The target was an aminotransferase class I/classII large domain-containing protein from unclassified Betaproteobacteria, possibly a single domain of it: MNPAVADLLNRVRQPFNVNSIALCAAVAALDDMEFVARSYAENLQGLRQIEQGAKQLGLDWIASHGNFITIRVGRAMEVYKRLLRRGVIVRPVGGGYELPEHLRVTVGTEAENGKFLAALGASLKE

The starting binder was a nanobody of 123 residues: QVQLQESGGGLVQAGGSLRLSCAASERIDDEASFGWFRQAPGREREFLAQILWVAPLTYYAESVKDRTTISRDNAKNTVYLEMNNLNADDTGIYFCAAADFFSLGNEENYKYWGQGTQVTVSS

Backbone model:
Amino acid sequence: MNPAVADLLNRVRQPFNVNSIALCAAVAALDDMEFVARSYAENLQGLRQIEQGAKQLGLDWIASHGNFITIRVGRAMEVYKRLLRRGVIVRPVGGGYELPEHLRVTVGTEAENGKFLAALGASLKE
Amino acid sequence: QVQLQESGGGLVQAGGSLRLSCAASERIDDEASFGWFRQAPGREREFLAQILWVAPLTYYAESVKDRTTISRDNAKNTVYLEMNNLNADDTGIYFCAAADFFSLGNEENYKYWGQGTQVTVSS
Repeated sequence: MNPAVADLLNRVRQPFNVNSIALCAAVAALDDMEFVARSYAENLQGLRQIEQGAKQLGLDWIASHGNFITIRVGRAMEVYKRLLRRGVIVRPVGGGYELPEHLRVTVGTEAENGKFLAALGASLKE
Repeated sequence: QVQLQESGGGLVQAGGSLRLSCAASERIDDEASFGWFRQAPGREREFLAQILWVAPLTYYAESVKDRTTISRDNAKNTVYLEMNNLNADDTGIYFCAAADFFSLGNEENYKYWGQGTQVTVSS
């Protein structure tokens, strides 16, 4: 349960104006909607950031509307290990057997995506 | 701490080109990115272009991408900005900046800034 919603429910146990309760609930709902909208926008920006980076690195990818991108990096398990040494965790597809040339990366913050792209660029040149 | 020094500014004729240089004082980390920004008189500083140091990964502002090139010379620890077809709106102070990752040009992510170099475009 959302802590803000739990706090509002606790306040119902006190003698106070029902209109005040309804107003607090409406504010909490608006805050939740704003959070979801901001999270969606940040995910779209992160998808674009990673896709543009992959394109410039000469890589193909599988388009996604979710919070991940699957990128064709070539020797995926080698690139995976290089990324891991650089502190970047990605996911081989099916343990590396289903798509042995692909890695799946979860979209993060701008900073996290930027670190992934920098580490990927370095890993490809090893 | 890395220090950034811009050069190449000055007076340029409208329709001409500029080529700015940004020299870094220390060896640059592979994951560092370099950006160019500019600030016209009375306006907010705006992003122009960014390049990842280790690989030719670039990002350009839409308003200038058709006439702007960012590049680097690893041996000289130097990043360059070339811009063609200049007009009066390109007058301003041009800044070099560095970030620890490949950003989309959000200036709050750039930790190190040069002093800036003035570019003035005459008609």

The site lay on the target's helices, mainly the stretches from Gln49 to Leu57 and from Glu110 to Lys125. The nanobody's CDR2 loop reached across both stretches, CDR3 gathered around the target's Glu110 and Gly114, and CDR1 met its Ala118. Residues are numbered sequentially along each chain, without an antibody numbering scheme. All structures and binding outcomes here were predicted by computer, and none was measured in the laboratory. Each mutant carried one swap and was compared with the working design, the best up to that point.

## Ala55 to Ser

Ala55, in CDR2, lightly brushed the target's Leu57, Gly121 and Lys125. Replacing it with serine was predicted to be harmful. The mutant had no reliable bound pose, so any reason is tentative, but a hydroxyl may have been poorly suited to this largely nonpolar spot.

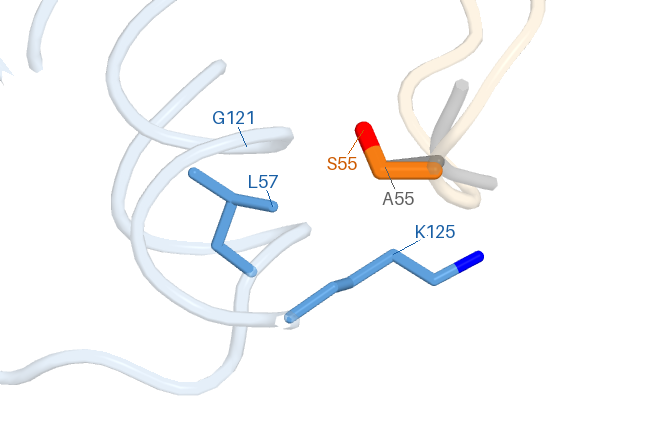
Ala55 to Ser beside the target's Leu57, Gly121 and Lys125, with the old side chain gray, the new one orange and target residues blue. Throughout, dashed lines are the polar contacts of just the one model drawn; the text follows the consensus of the predictions, so the two can differ.

## Leu104 to Gln

In CDR3, Leu104 rested against the target's Gln49 and made a backbone hydrogen bond to its Glu110. The swap to glutamine was predicted to be helpful, and the mutant became the working design.

Gln104 kept those contacts and also lay against Glu110. A long side chain with a polar tip probably suited these polar neighbors better. Elsewhere, the binder's Glu31 gained a salt bridge to the target's Arg86 and contact with Ala119, while the binder's Val54 reached the target's Lys125. Framework Arg72 no longer sat near that lysine's like charge.

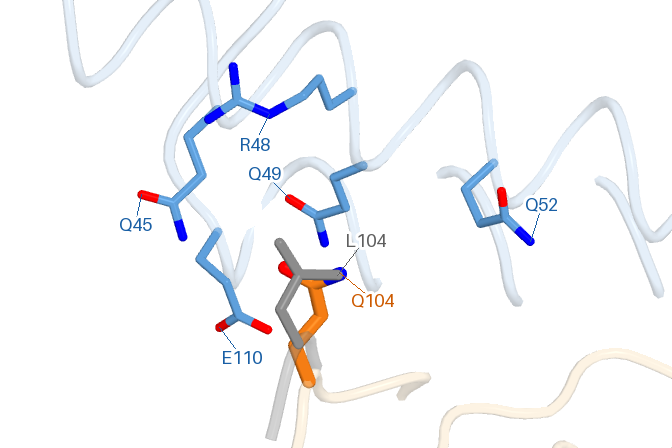
Leu104 to Gln among the target's Gln45, Arg48, Gln49, Gln52 and Glu110.

## Val54 to Tyr

Val54 of CDR2 lay against the target's Ala122 and Lys125. Tyrosine in its place was predicted to be harmful. No dependable pose emerged, perhaps because the ring needed more room than there was between loop and helix.

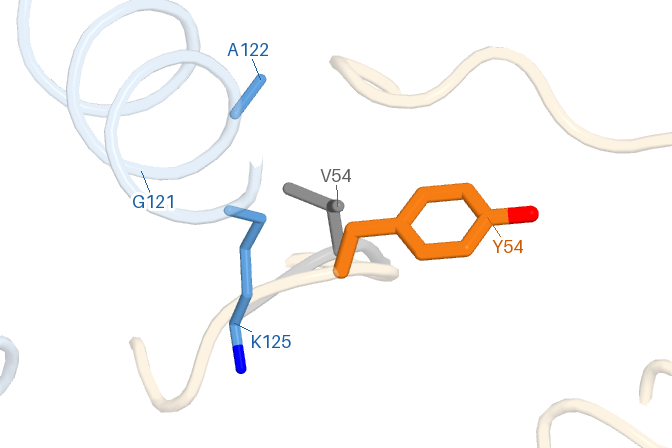
Val54 to Tyr near the target's Gly121, Ala122 and Lys125.

## Asn109 to Met

Asn109, in CDR3, only grazed the target's Glu110 in the working design. Its swap to methionine was predicted to be very harmful. The mutant could not be placed on the target with confidence, and the loss of so faint a contact did not explain this.

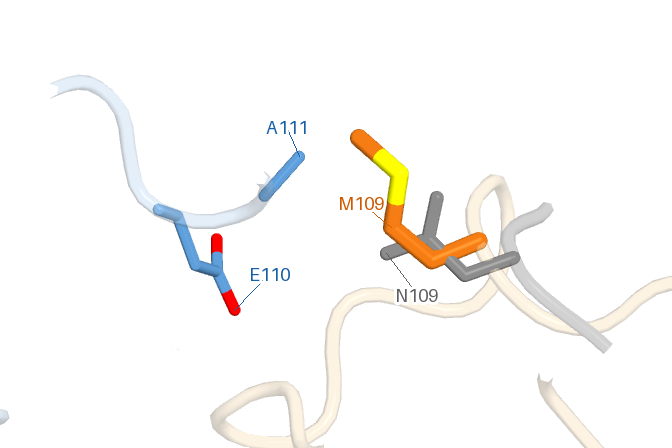
Asn109 to Met beside the target's Glu110 and Ala111.

## Val54 to Ser

The binder's Val54, still resting on the target's Ala122 and Lys125, was next replaced with serine. This swap was predicted to be helpful and was carried forward.

Ser54 made only light contact with the target's Gly121, Ala122 and Lys125, while the binder's Glu31 now packed against the target's Arg86. Together with the tyrosine result, this suggested that a small side chain let the loop settle more comfortably against the helix.

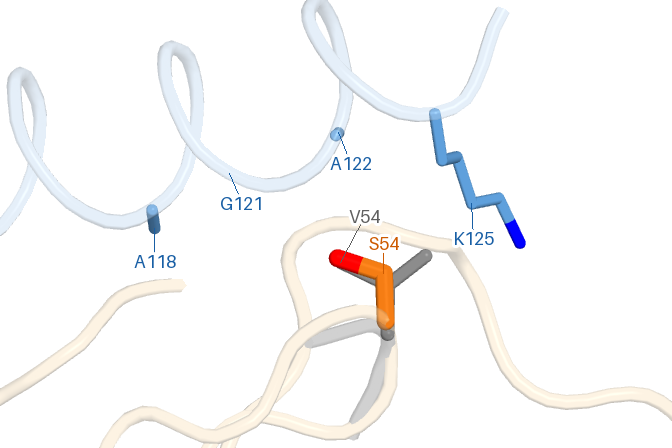
Val54 to Ser with the target's Ala118, Gly121, Ala122 and Lys125.

## Pro56 to Ser

Pro56 in CDR2 had just a glancing contact with the target's Gln56. A serine here was predicted to be harmful. It grazed the same glutamine, but the binder's Glu31 lost its packing against the target's Arg86. Proline restricts the backbone, so its value may have lain in holding the loop's shape.

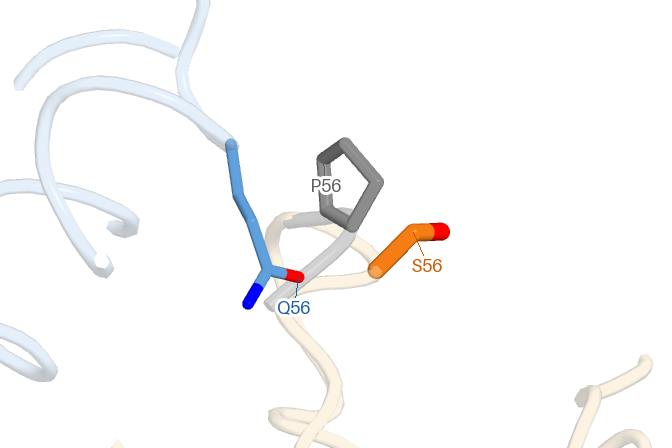
Pro56 to Ser next to the target's Gln56.

## Gln104 to Ser

The binder's Gln104 lay against the target's Gln49 and Glu110, with a backbone hydrogen bond to the latter. Shortening it to serine was predicted to be strongly harmful.

Ser104 kept the backbone bond and added a further hydrogen bond to Glu110, but no longer packed against either residue. Leucine and glutamine had both reached Gln49, so length seemed to matter more here than an extra hydrogen bond.

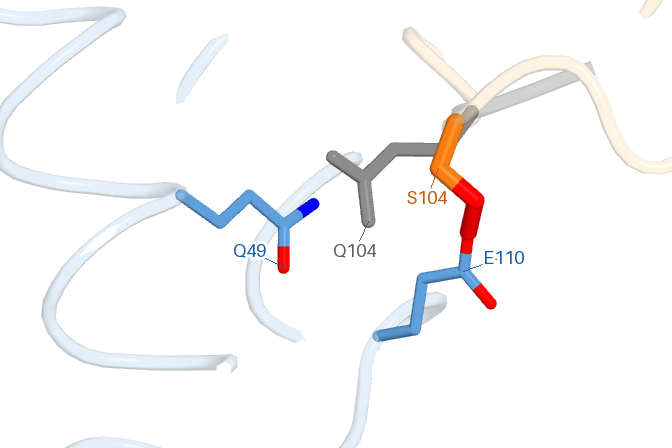
Gln104 to Ser with the target's Gln49 and Glu110.

## Asp30 to Phe

Asp30, in CDR1, formed salt bridges with the target's Arg86 and Lys125. The swap to phenylalanine was predicted to be very harmful, and left no trustworthy pose. The likely cause was the exchange of a complementary negative charge for a bulky, uncharged ring.

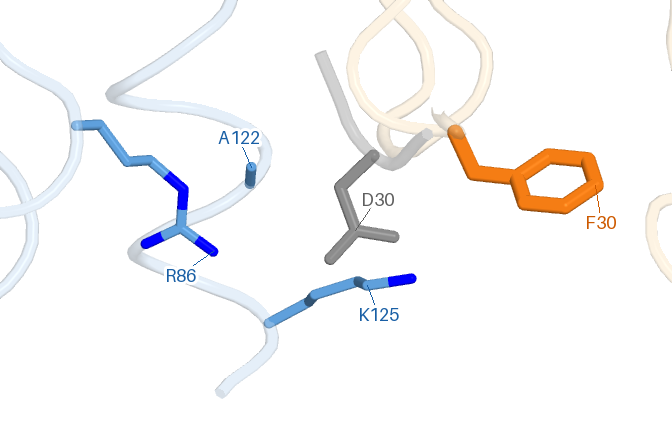
Asp30 to Phe, with the mutant superimposed on the working design's pose, near the target's Arg86, Ala122 and Lys125.

## Phe102 to Ile

Phe102 of CDR3 sat against the target's Gly114, and their backbones shared a hydrogen bond. Isoleucine was predicted to be harmless, with no clear gain, so phenylalanine stayed.

Ile102 still covered Gly114, though without the hydrogen bond, and the binder's Leu57 gained contact with the target's Leu57. Glycine leaves a flat patch on a helix, which either hydrophobic side chain could apparently cover.

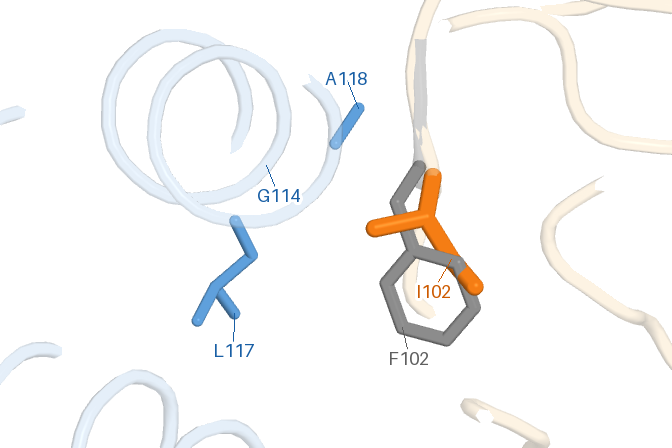
Phe102 to Ile beside the target's Gly114, Leu117 and Ala118.

## Leu57 to Ile

The binder's Leu57, in CDR2, spanned the two helical stretches, touching the target's Gly53, Gln56 and Leu117. Changing it to isoleucine was predicted to be severely harmful. No convincing pose was found. The two side chains are equal in size, but isoleucine branches nearer the backbone, which pointed to a demand for leucine's particular shape.

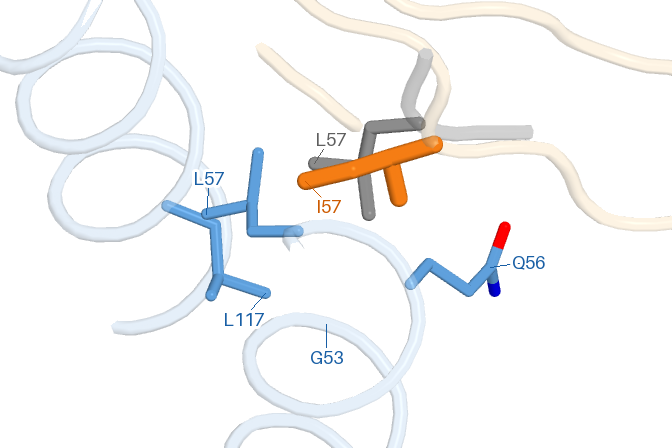
Leu57 to Ile among the target's Gly53, Gln56, Leu57 and Leu117.

## Glu31 to Asp

Glu31 of CDR1 lay along the target's Arg86, Ala118 and Ala119 and formed a salt bridge with the arginine. The swap to aspartate was predicted to be very harmful.

Asp31 merely brushed Ala118. The binder's Phe102 also lost its backbone bond to the target's Gly114, although the Leu57 residues of the two chains came into contact. With the charge unchanged, the likely problem was reach, since aspartate is one methylene shorter.

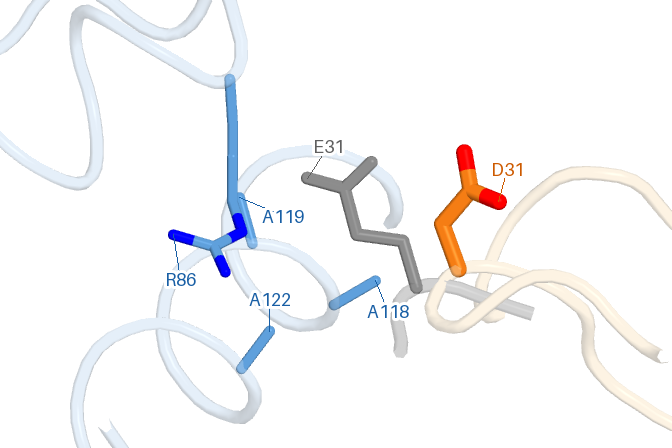
Glu31 to Asp with the target's Arg86, Ala118, Ala119 and Ala122.

## Leu57 to Phe

The binder's Leu57, seated on the target's Gly53, Gln56 and Leu117, was changed to phenylalanine. This mutant's swap was predicted to be strongly harmful. As with isoleucine, the pose was unreliable. Hydrophobicity alone did not seem enough for a niche that accepted neither different branching nor a larger ring.

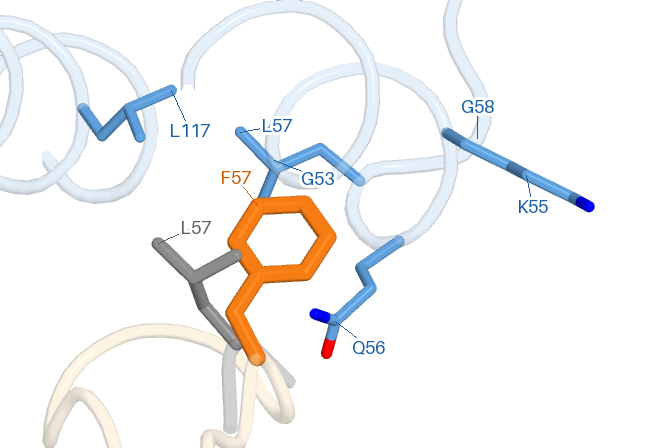
Leu57 to Phe, with the mutant superimposed on the working design's pose, near the target's Gly53, Lys55, Gln56, Leu57, Gly58 and Leu117.

## Phe102 to Tyr

The binder's Phe102, which covered the target's Gly114 and bonded to its backbone, was replaced with tyrosine. The added hydroxyl was predicted to be very harmful.

Tyr102 kept those contacts and even reached the target's Leu117, so the contacts did not account for the result. Since isoleucine had been tolerated, one possibility was the cost of burying a polar group without a partner.

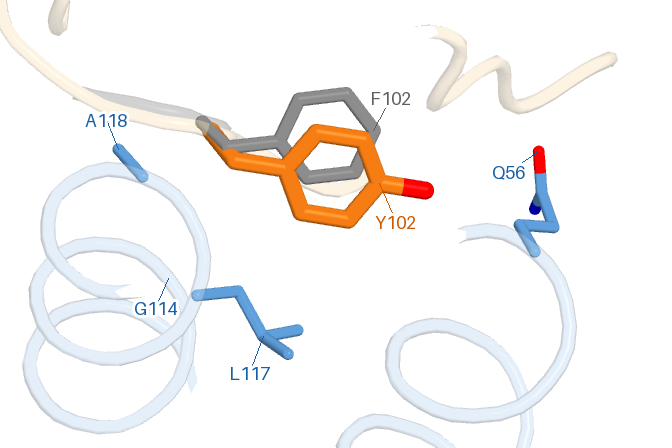
Phe102 to Tyr near the target's Gln56, Gly114, Leu117 and Ala118.

## Leu52 to Met

Leu52, in CDR2, rested on the target's Ala118. Methionine here was predicted to be helpful, and this mutant became the working design.

Met52 touched both Ala118 and Gly121, and the binder's Pro56 and Leu57 came against the target's Leu57. In exchange, the binder's Glu31 lost its packing on the target's Arg86, Phe102 its packing on Gly114, and Thr58 a hydrogen bond to Gln56. The flexible, unbranched side chain may have let CDR2 fit the shallow surface better.

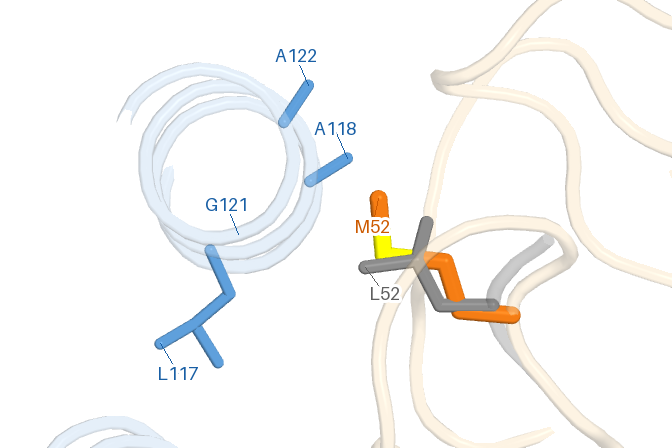
Leu52 to Met beside the target's Leu117, Ala118, Gly121 and Ala122.

## Asn109 to Tyr

The binder's Asn109, still only skimming the target's Glu110, was swapped for tyrosine. The change was predicted to be harmless but brought no advantage, and it was not kept. Tyr109 leaned on the target's Ala111. The contacts did not reveal why this ring was tolerated when methionine, in an earlier working design, was not.

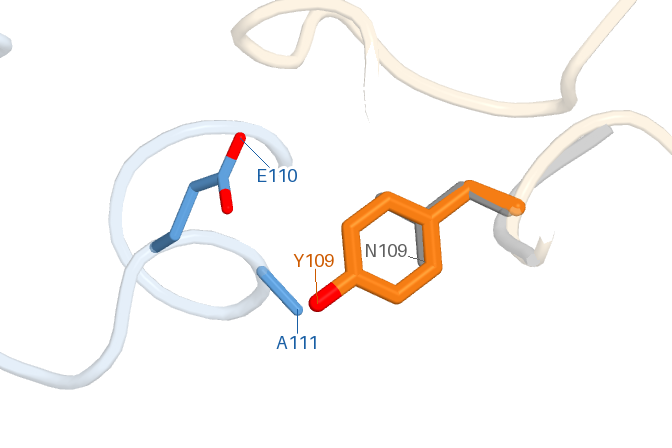
Asn109 to Tyr with the target's Glu110 and Ala111.

## Ser103 to Ile

Ser103 in CDR3 lightly touched the target's Glu110 and Gly114. Isoleucine at this position was predicted to be severely harmful.

Ile103 found no stable contact with the target. The binder's Met52 lost the target's Gly121 and its Leu57 lost the target's Gln56, although Thr58 regained its hydrogen bond to that glutamine. A bulkier, branched residue may have disturbed CDR3 and shifted the nanobody's seating.

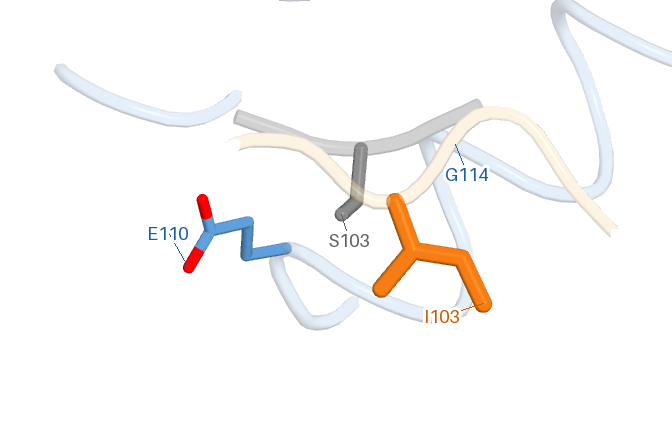
Ser103 to Ile near the target's Glu110 and Gly114.

## Asp30 to Thr

The binder's Asp30 now formed a salt bridge with the target's Arg86 and rested on Ala122. Its swap to threonine was predicted to be very harmful.

Thr30 only grazed Ala122, and the binder's Met52 lost the target's Gly121. Since a small polar residue and a large aromatic one had both fared badly, the missing negative charge was the likeliest common cause.

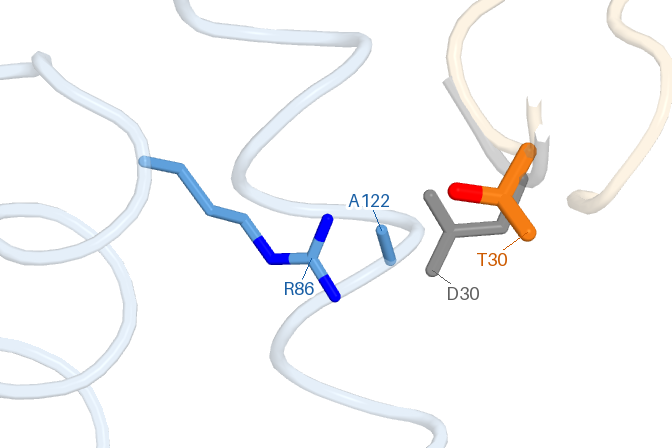
Asp30 to Thr with the target's Arg86 and Ala122.

## Phe101 to Leu

Phe101 of CDR3 lay over the target's Ala111, Gly114 and Lys115. The swap to leucine was predicted to be helpful and was kept.

Leu101 covered the same residues. The binder's Asp100 gained a salt bridge to the target's Lys115, Phe102 again packed on Gly114, and Thr58 recovered its hydrogen bond to Gln56, while Met52 lost Gly121. The smaller side chain probably preserved the hydrophobic cover while giving its neighbors room to approach.

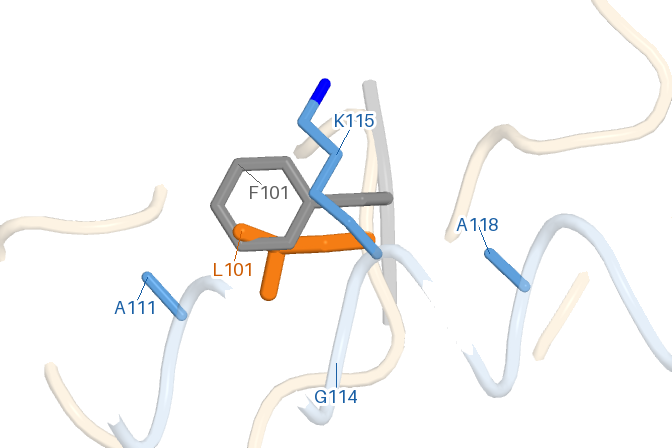
Phe101 to Leu among the target's Ala111, Gly114, Lys115 and Ala118.

## What the target wants

The best design combined Leu52 to Met, Val54 to Ser, Phe101 to Leu and Leu104 to Gln. It was predicted to be far better than the start, with a confidently modelled interface: QVQLQESGGGLVQAGGSLRLSCAASERIDDEASFGWFRQAPGREREFLAQIMWSAPLTYYAESVKDRTTISRDNAKNTVYLEMNNLNADDTGIYFCAAADLFSQGNEENYKYWGQGTQVTVSS

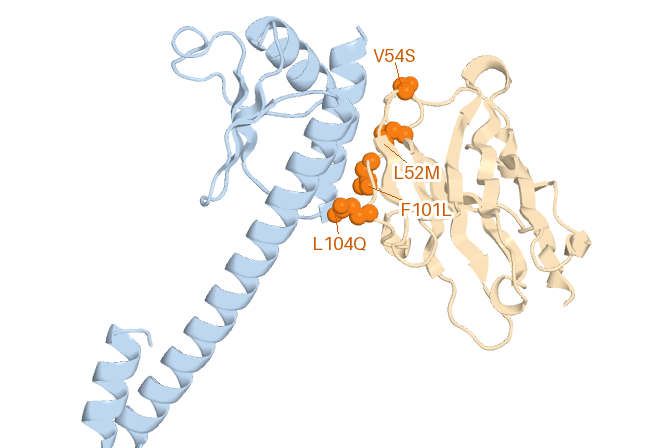
The final complex, with the target pale blue, the binder pale orange and the side chains that differ from the start shown as orange spheres.

The center of the site was a shallow surface rich in glycine and alanine, and there the predictions favored hydrophobic side chains of well-matched shape. On the binder, these were methionine at 52 over the target's Ala118, leucine at 57 between its Gly53 and Leu117, leucine at 101 over its Ala111 and Gly114, and phenylalanine or isoleucine at 102. In CDR2 they also favored a small residue at 54, alanine at 55 and proline at 56, with Thr58 hydrogen-bonded to the target's Gln56.

Around the rim, the predictions favored matched charge and sufficient reach. The binder's Asp30 and Glu31 paired with the target's Arg86, and its Asp100 with Lys115. Its Gln104 reached the target's Gln49 and, like its Asn106, hydrogen-bonded to Glu110.

The changes to avoid, by these predictions, were removing the binder's charge at 30, shortening 31 or 104, adding bulk at 54 or 103, adding a hydroxyl at 55 or 102, losing the proline at 56, reshaping 57, and placing methionine at 109. An added contact was no guarantee of better predicted binding, and the favored swaps were modest ones that came with new contacts elsewhere in the interface.